The target is a DUF3601 domain-containing protein from a Chitinophagaceae bacterium, and the binder is a nanobody of 118 residues. All structures and binding effects described here come from computation, and none has been measured.

Target sequence: MTLQEFSLLPESDKATFVWSGKFQTYRNEEGFTIMLYKVEDFYVEVYYETNTNKRIAFIPIDKARRAELYFEFILN

Starting nanobody: QVQLVESGGGLVQPGGSLRLSCVDSRSIISKYHSNWYRQAPGKERELVAALLVGGMANYADSVKGRFTISRDNAKNTVYLQMRDLKPEDTAVYYCNLQSTRPGGKNPWGQGTQVTVSS

Predicted complex (target, then binder):
């Protein structure tokens, strides 16, 4: 499955696909906790509201974008 | 200021169990994401388990089903219960708290050694 094909899936199918993936790490943005999963040849960020844990979105990202966002977490 | 103290490491045989503890001398530990990292010699530090502010726990694939992260707010302590230990689990284990706020401090412990050897 490609990143573009993933983007077209219904939310329930996105969840099922991501849950079969491998949790890697997480990051914070203001108000959000963002969980990173590796799925096949790309990654998916799962956005949660930090205080409610409400799941907001599944955002697919490629390897280059993952490296930009998570470099600091690996080195800390 | 936040100071983390890890304990519970040691030498254990394969298949054994250990429970790591991490105590915060200052804070309301439930207001932070709680993490356990590990680092084996010559390897990069890796996130093993995370217990988020809201109580959601996540694990590295290599330890899922064997390790459990938890906290006891009354004792201000984060735990990592490790079961069915394998030689590959040999590492220094670090406790880390991560603030959910911009500019917040993210303290680290000094680590506790876990050695799994037959």
């Amino acid at each position: 499955m490609t990143l573009q094909e993933f983007s077209l899936l219904p939310e329930s199918d996105k969840a099922t696909f991501v849950w079969s993936g491998k949790f890697q790490t997480y990051r914070n943005e203001e108000g959000f906790t963002i969980m990173l999963y590796k799925v096949e040849d790309f990654y998916v960020e799962v956005y949660y509201e930090t205080n409610t844990n409400k799941r907001i979105a599944f955002i697919p990202i490629d390897k280059a974008r993952r490296a930009e966002l998570y470099f600091e977490f690996i080195l800390n | 200021q936040v100071q983390l103290v890890e304990s519970g490491g040691g030498l254990v045989q394969p298949g054994g169990s250990l429970r790591l503890s991490c105590v915060d001398s200052r804070s309301i530990i439930s207001k932070y994401h709680s993490n356990w990292y590990r680092q084996a010699p010559g390897k990069e530090r890796e996130l093993v388990a995370a217990l988020l502010v809201g109580g959601m726990a996540n694990y590295a694939d290599s330890v899922k089903g064997r390790f459990t992260i938890s906290r006891d707010n009354a004792k201000n302590t984060v735990y990592l219960q490790m079961r069915d230990l394998k030689p590959e689990d040999t590492a220094v284990y670090y406790c880390n708290l991560q603030s959910t706020r911009p500019g917040g401090k993210n303290p680290w412990g000094q680590g506790t050694q876990v050695t799994v050897s037959s």

Residues are numbered sequentially along each chain, without an antibody numbering scheme. The starting design lies across the target's strands, using all three CDRs and part of its framework. Binder residues His33, Asn35, Leu47, Ala50, Leu52 and Gln98 gather around target Tyr26. In CDR2, Gly54, Met56 and Asn58 meet target Asn53, Tyr48 and Phe23, respectively. In CDR3, the backbone of Ser99 hydrogen-bonds to target Asn28, and Thr100 rests on target Thr50. Each mutant is compared with its parent, the best design up to that point.

After changing histidine 33 to isoleucine in CDR1, the predicted affinity for the target is much lower. The histidine packs against target Tyr26 and Thr33 and hydrogen-bonds to target Asn28 and Thr33. Isoleucine offers neither a flat ring nor polar atoms, which may be why the mutant cannot be placed with confidence.

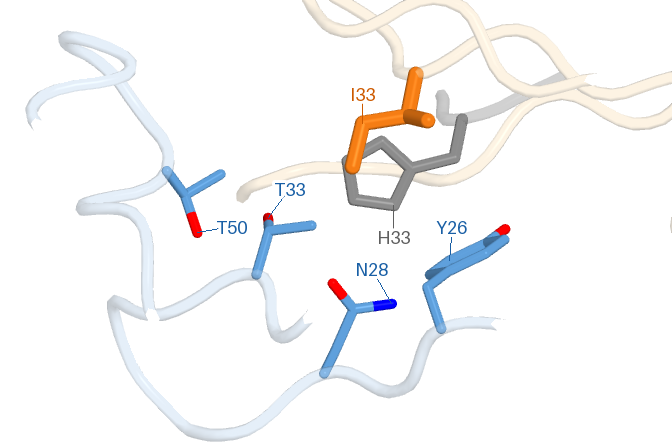
Histidine 33 to isoleucine near target Tyr26, Asn28 and Thr33, with the old side chain gray, the new one orange and target residues blue. Here and below, any dashes link polar atoms that lie close in one sampled model; the text counts only contacts that most of the models share.

Consider leucine 52 to tryptophan in CDR2, which is expected to worsen binding. The leucine fits against target Tyr26, Thr33 and Met35, whereas the mutant has no reliable pose. Tryptophan is also hydrophobic, but its double ring is probably too large for this space.

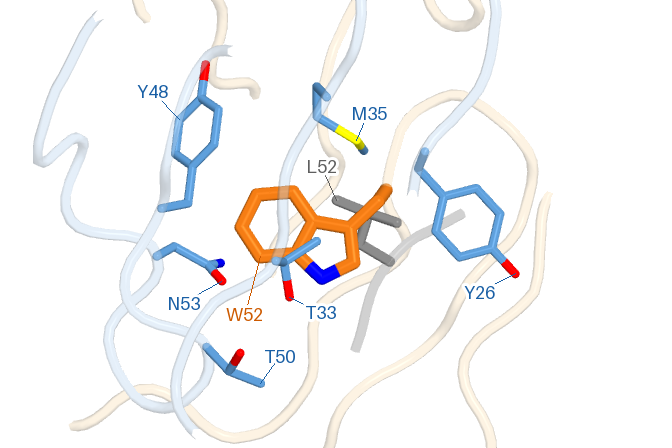
Leucine 52 to tryptophan, with target Tyr26, Thr33 and Met35.

The computed effect of glutamine 98 to asparagine, in CDR3, is favorable. The glutamine packs on target Tyr26 and hydrogen-bonds to it. Asparagine, one carbon shorter, keeps the packing but bonds to target Asn28 instead, and binder Pro102 gains contact with target Glu29. The shorter amide may let CDR3 settle closer to this edge of the site. This mutant becomes the parent.

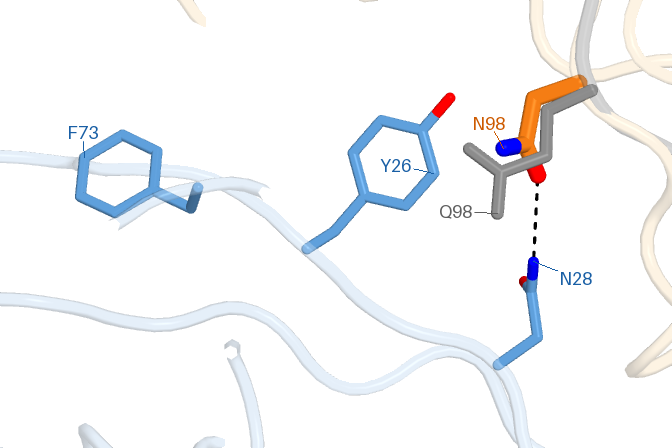
Glutamine 98 to asparagine, with target Tyr26, Asn28 and Phe73.

With valine 53 changed to tyrosine in CDR2, the modelled affinity is lower. The valine only grazes target Thr50 and Asn51, while the tyrosine packs against both. The contacts do not explain the loss, a reminder that touching more of the target need not help.

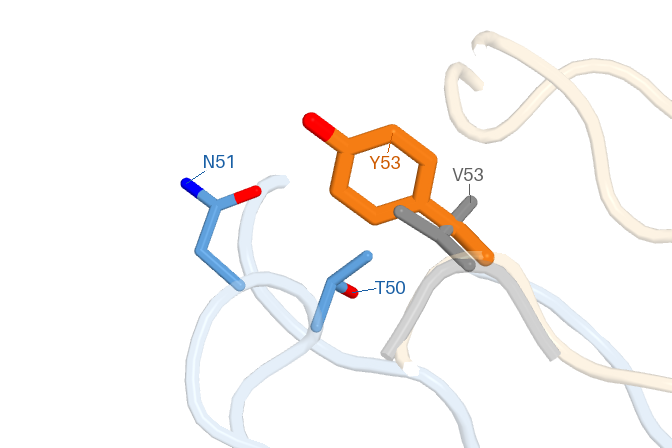
Valine 53 to tyrosine, with target Thr50 and Asn51.

Take histidine 33 to glutamine, which is predicted to weaken binding greatly. No dependable pose emerges, although glutamine can donate and accept hydrogen bonds. Taken with the isoleucine result, this suggests that neither polarity nor bulk is enough. The histidine ring probably matters because it packs on target Tyr26 while holding its nitrogens in place for target Asn28 and Thr33.

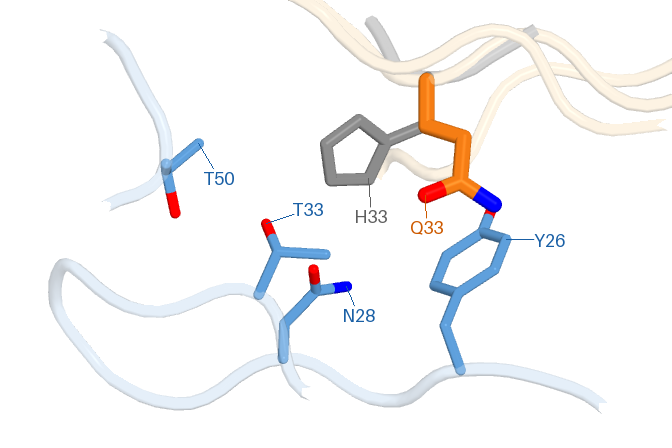
Histidine 33 to glutamine, laid onto the parent's pose, with target Tyr26, Asn28 and Thr33.

For glycine 54 to asparagine in CDR2, the predicted effect on binding is about neutral. The glycine's backbone hydrogen bond to target Asn53 gives way to a bond with the backbone of target Thr52. The asparagine also packs on that threonine, and binder Val53 comes to rest on target Thr50. Gains and losses seem to cancel, and the parent is kept.

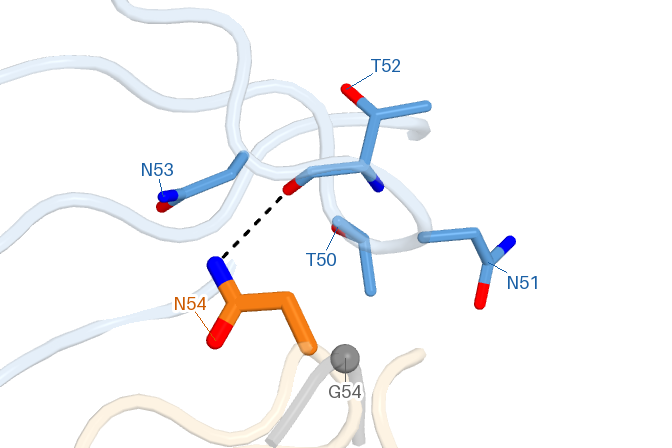
Glycine 54 to asparagine, with target Thr50, Asn51, Thr52 and Asn53.

After asparagine 35 is changed to tyrosine in CDR1, the computed affinity drops sharply. The asparagine both packs against target Tyr26 and hydrogen-bonds to it, and the mutant finds no convincing pose. A second aromatic ring likely crowds the space that the target's tyrosine occupies.

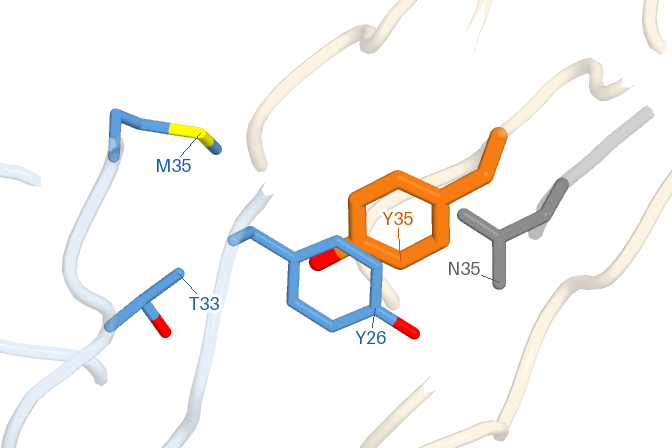
Asparagine 35 to tyrosine, with target Tyr26, Thr33 and Met35.

Consider asparagine 98 to glycine, which is expected to make binding much worse. Removing the side chain takes away its packing on target Tyr26 and its bond to target Asn28, and the pose becomes uncertain. Glycine may also loosen CDR3. Of the three residues seen here, the short amide appears to have the most suitable reach.

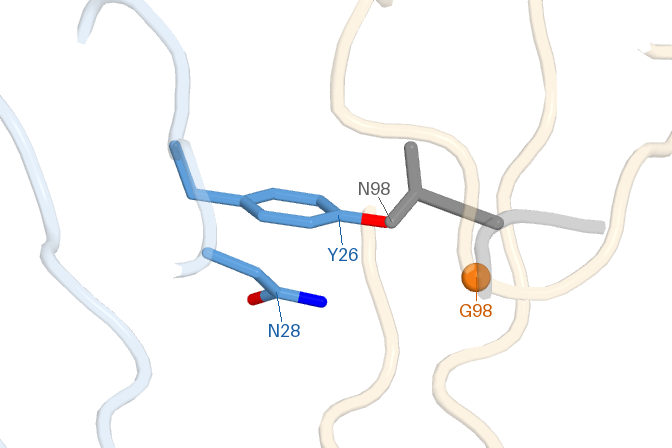
Asparagine 98 to glycine, with target Tyr26 and Asn28.

The modelled effect of proline 102 to phenylalanine, in CDR3, is strongly unfavorable. The proline lies against target Glu29, but the mutant's position on the target is unresolved. Proline restricts the backbone, so replacing it may cost the loop its shape while adding a ring that is hard to accommodate.

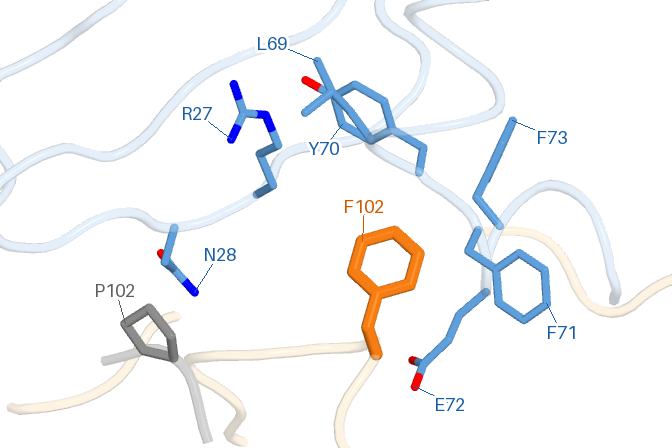
Proline 102 to phenylalanine, laid onto the parent's pose, with target Arg27, Asn28 and the stretch from Leu69 to Phe73.

After changing glycine 54 to alanine, the predicted affinity is higher. Alanine keeps the backbone hydrogen bond to target Asn53 and adds packing on target Asn51 and Thr52, while binder Val53 settles on target Thr50. Asparagine also brought in that valine contact but gave up the bond, so the advantage probably lies in gaining packing with the bond intact. The alanine mutant is the new parent.

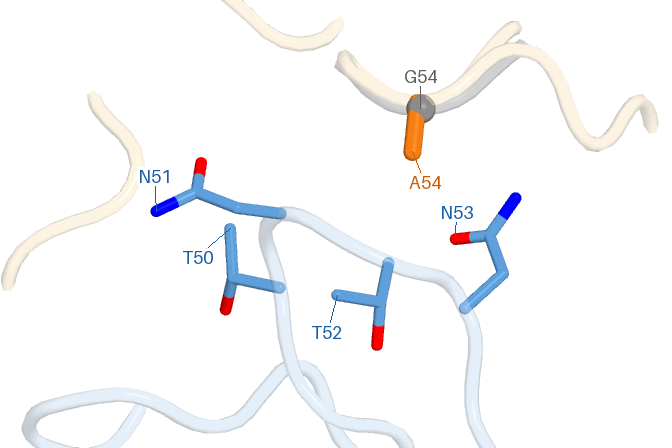
Glycine 54 to alanine, with target Thr50, Asn51, Thr52 and Asn53.

Now take leucine 52 to alanine, which is computed to weaken binding severely. In the parent, the leucine covers target Thr33 and Met35, and without it there is no trustworthy pose. A methyl group likely leaves a gap, so this position seems to tolerate shrinking no better than enlarging.

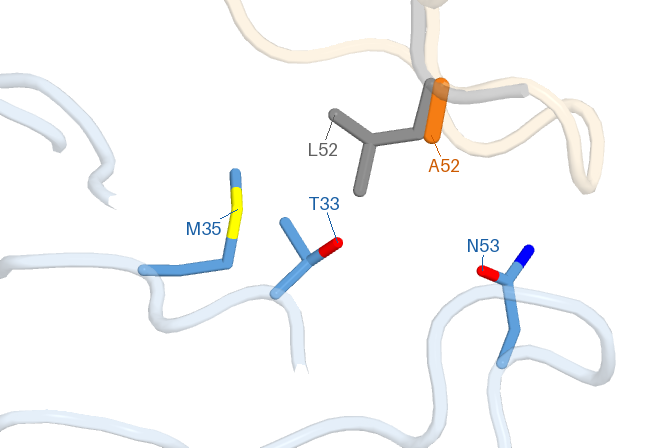
Leucine 52 to alanine, laid onto the parent's pose, with target Thr33, Met35 and Asn53.

For methionine 56 to isoleucine in CDR2, the expected effect on binding is highly unfavorable. The methionine spans target Met35 and Tyr48. Isoleucine keeps Tyr48 and picks up target Asn53 but loses Met35, while binder Leu52 regains a contact with target Tyr26. A long, flexible chain may follow this surface better than a branched one, though these modest shifts hardly account for so large a loss.

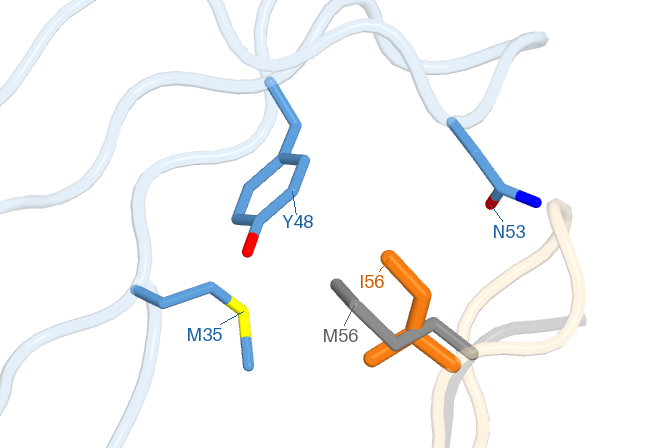
Methionine 56 to isoleucine, with target Met35, Tyr48 and Asn53.

With glycine 55 changed to leucine in CDR2, the modelled affinity falls. Both residues only skim target Asn53, although binder Met56 now packs against it. The contacts offer no clear cause. Possibly the turn needs a backbone conformation that glycine adopts more easily.

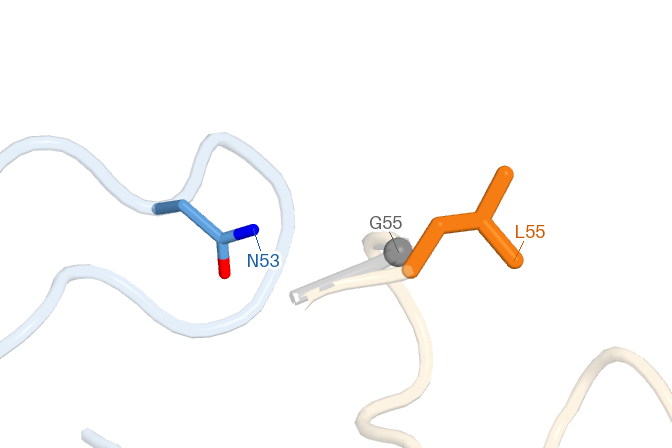
Glycine 55 to leucine, with target Asn53.

Consider alanine 54 to leucine, which is predicted to worsen binding considerably. Leucine packs on target Asn51, Thr52 and Asn53, but the backbone bond to Asn53 disappears, as does the contact of binder Val53 with target Thr50. A large side chain seems to push the two loops out of register. The similarly sized asparagine perhaps escaped this penalty by making a hydrogen bond of its own.

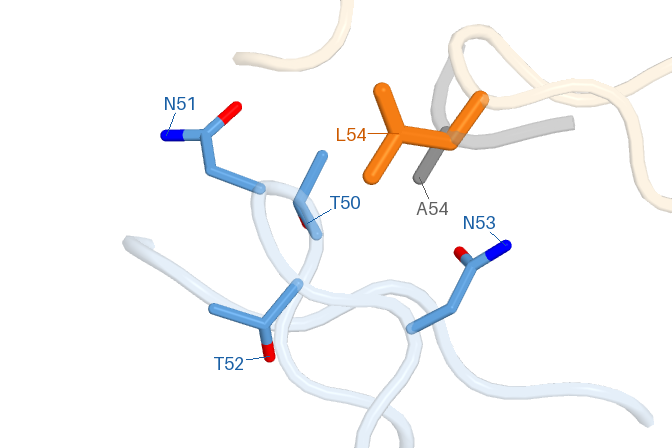
Alanine 54 to leucine, with target Thr50, Asn51, Thr52 and Asn53.

The computed effect of tyrosine 59 to lysine, at the end of CDR2, is essentially nil. Either side chain makes only glancing contact with target Phe23. The position is probably too peripheral for the swap of a ring for a charge to matter, and the parent keeps its tyrosine.

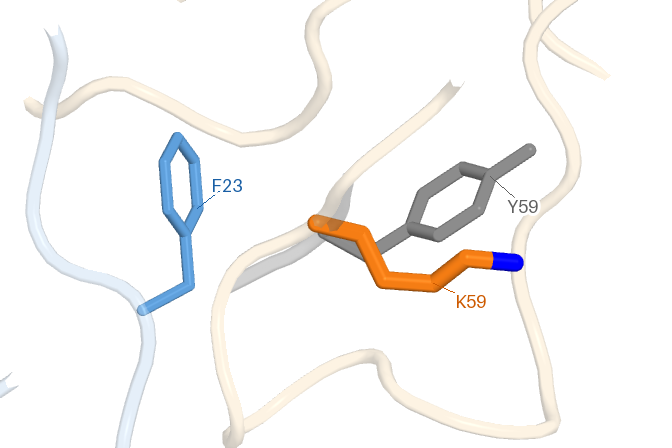
Tyrosine 59 to lysine, with target Phe23.

After changing leucine 52 to isoleucine, the predicted affinity is far lower. Isoleucine still touches target Met35 but no longer packs on target Thr33. The two side chains have the same atoms and differ in where they branch. Together with the tryptophan and alanine results, this suggests that the site selects for shape as well as size.

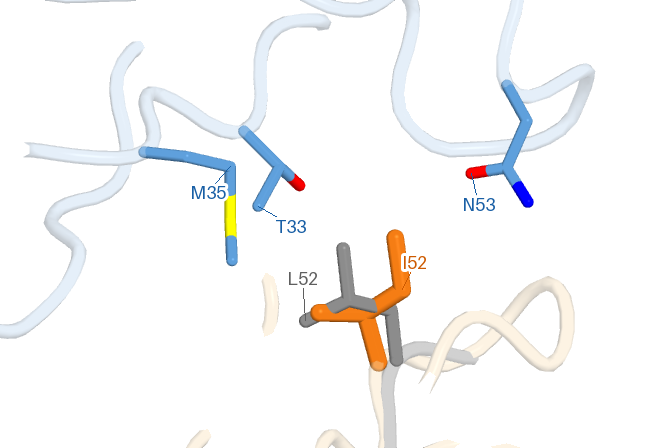
Leucine 52 to isoleucine, with target Thr33, Met35 and Asn53.

Take alanine 50 to tryptophan in CDR2, which is expected to impair binding heavily. The alanine's methyl group sits directly against target Tyr26, and the mutant cannot be positioned reliably. As at binder position 35, a large ring probably competes for the room this tyrosine needs.

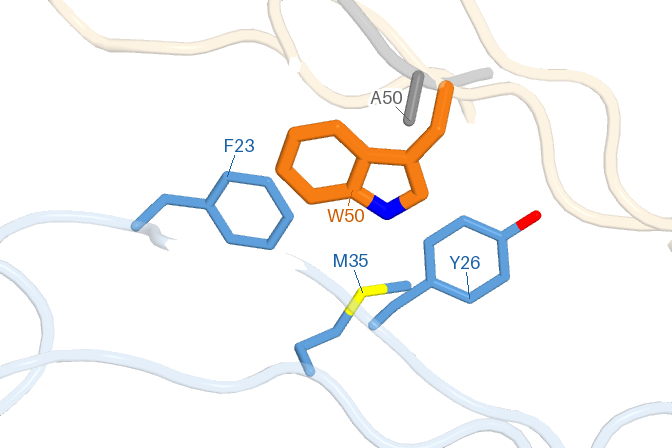
Alanine 50 to tryptophan, with target Phe23, Tyr26 and Met35.

The predicted effect of asparagine 58 to phenylalanine, in CDR2, is favorable. The asparagine packs on target Phe23 and Met35 and hydrogen-bonds to target Tyr37. Phenylalanine gives up that bond, keeps both packing contacts and reaches target Tyr48, while binder Met56 gains contact with target Asn53. On this aromatic, hydrophobic patch, a ring appears to be worth more than the hydrogen bond. The change is kept.

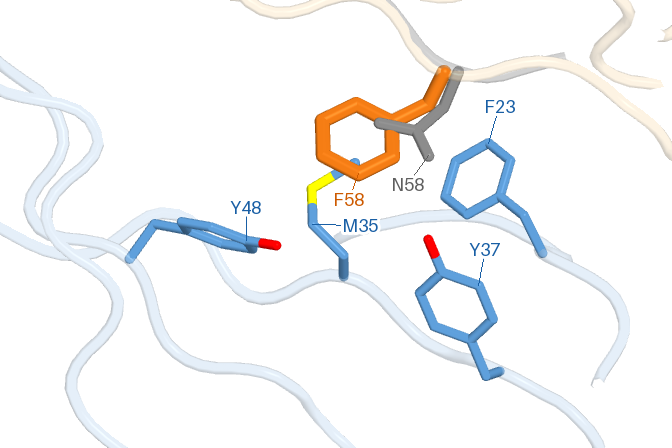
Asparagine 58 to phenylalanine, with target Phe23, Met35, Tyr37 and Tyr48.

That mutant is the best design overall. It carries glutamine 98 to asparagine, glycine 54 to alanine and asparagine 58 to phenylalanine. Its interface is modelled with confidence, and it is predicted to bind far better than the starting design.

Final nanobody: QVQLVESGGGLVQPGGSLRLSCVDSRSIISKYHSNWYRQAPGKERELVAALLVAGMAFYADSVKGRFTISRDNAKNTVYLQMRDLKPEDTAVYYCNLNSTRPGGKNPWGQGTQVTVSS

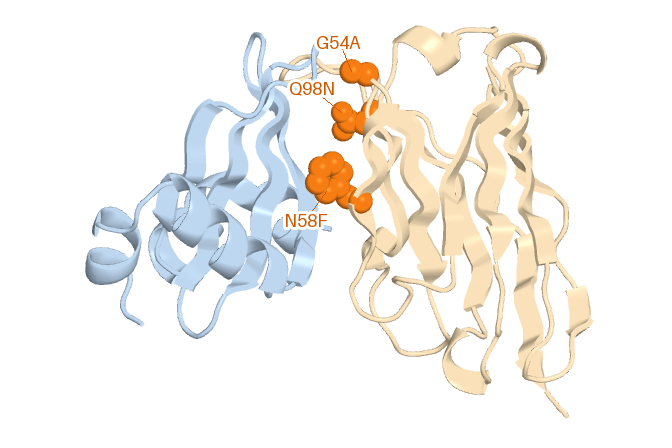
The final complex, with the target pale blue, the binder pale orange and the side chains that differ from the start as orange spheres.

The predictions favor a binder that fits closely around target Tyr26 and hydrogen-bonds to target Asn28. That means histidine at binder position 33, short amides at 35 and 98, and a small residue at 50, with Pro102 resting on target Asn28 and Glu29. The neighboring surface of target Phe23, Met35 and Tyr48 favors hydrophobic side chains of particular shapes: leucine at binder position 52, methionine at 56 and phenylalanine at 58. Against the target's loop from Thr50 to Asn53, the predictions prefer a compact binder turn of Val53, Ala54 and Gly55 that keeps its backbone bond to target Asn53.

They disfavor large rings at binder positions 35, 50, 52 and 102, bulky hydrophobic residues at 53 to 55, isoleucine at 52 or 56, and stripping back the side chains at 52 or 98. Added bulk is predicted to help where it matches the surface, as with a methyl group at 54 or a ring facing the target's aromatic patch at 58.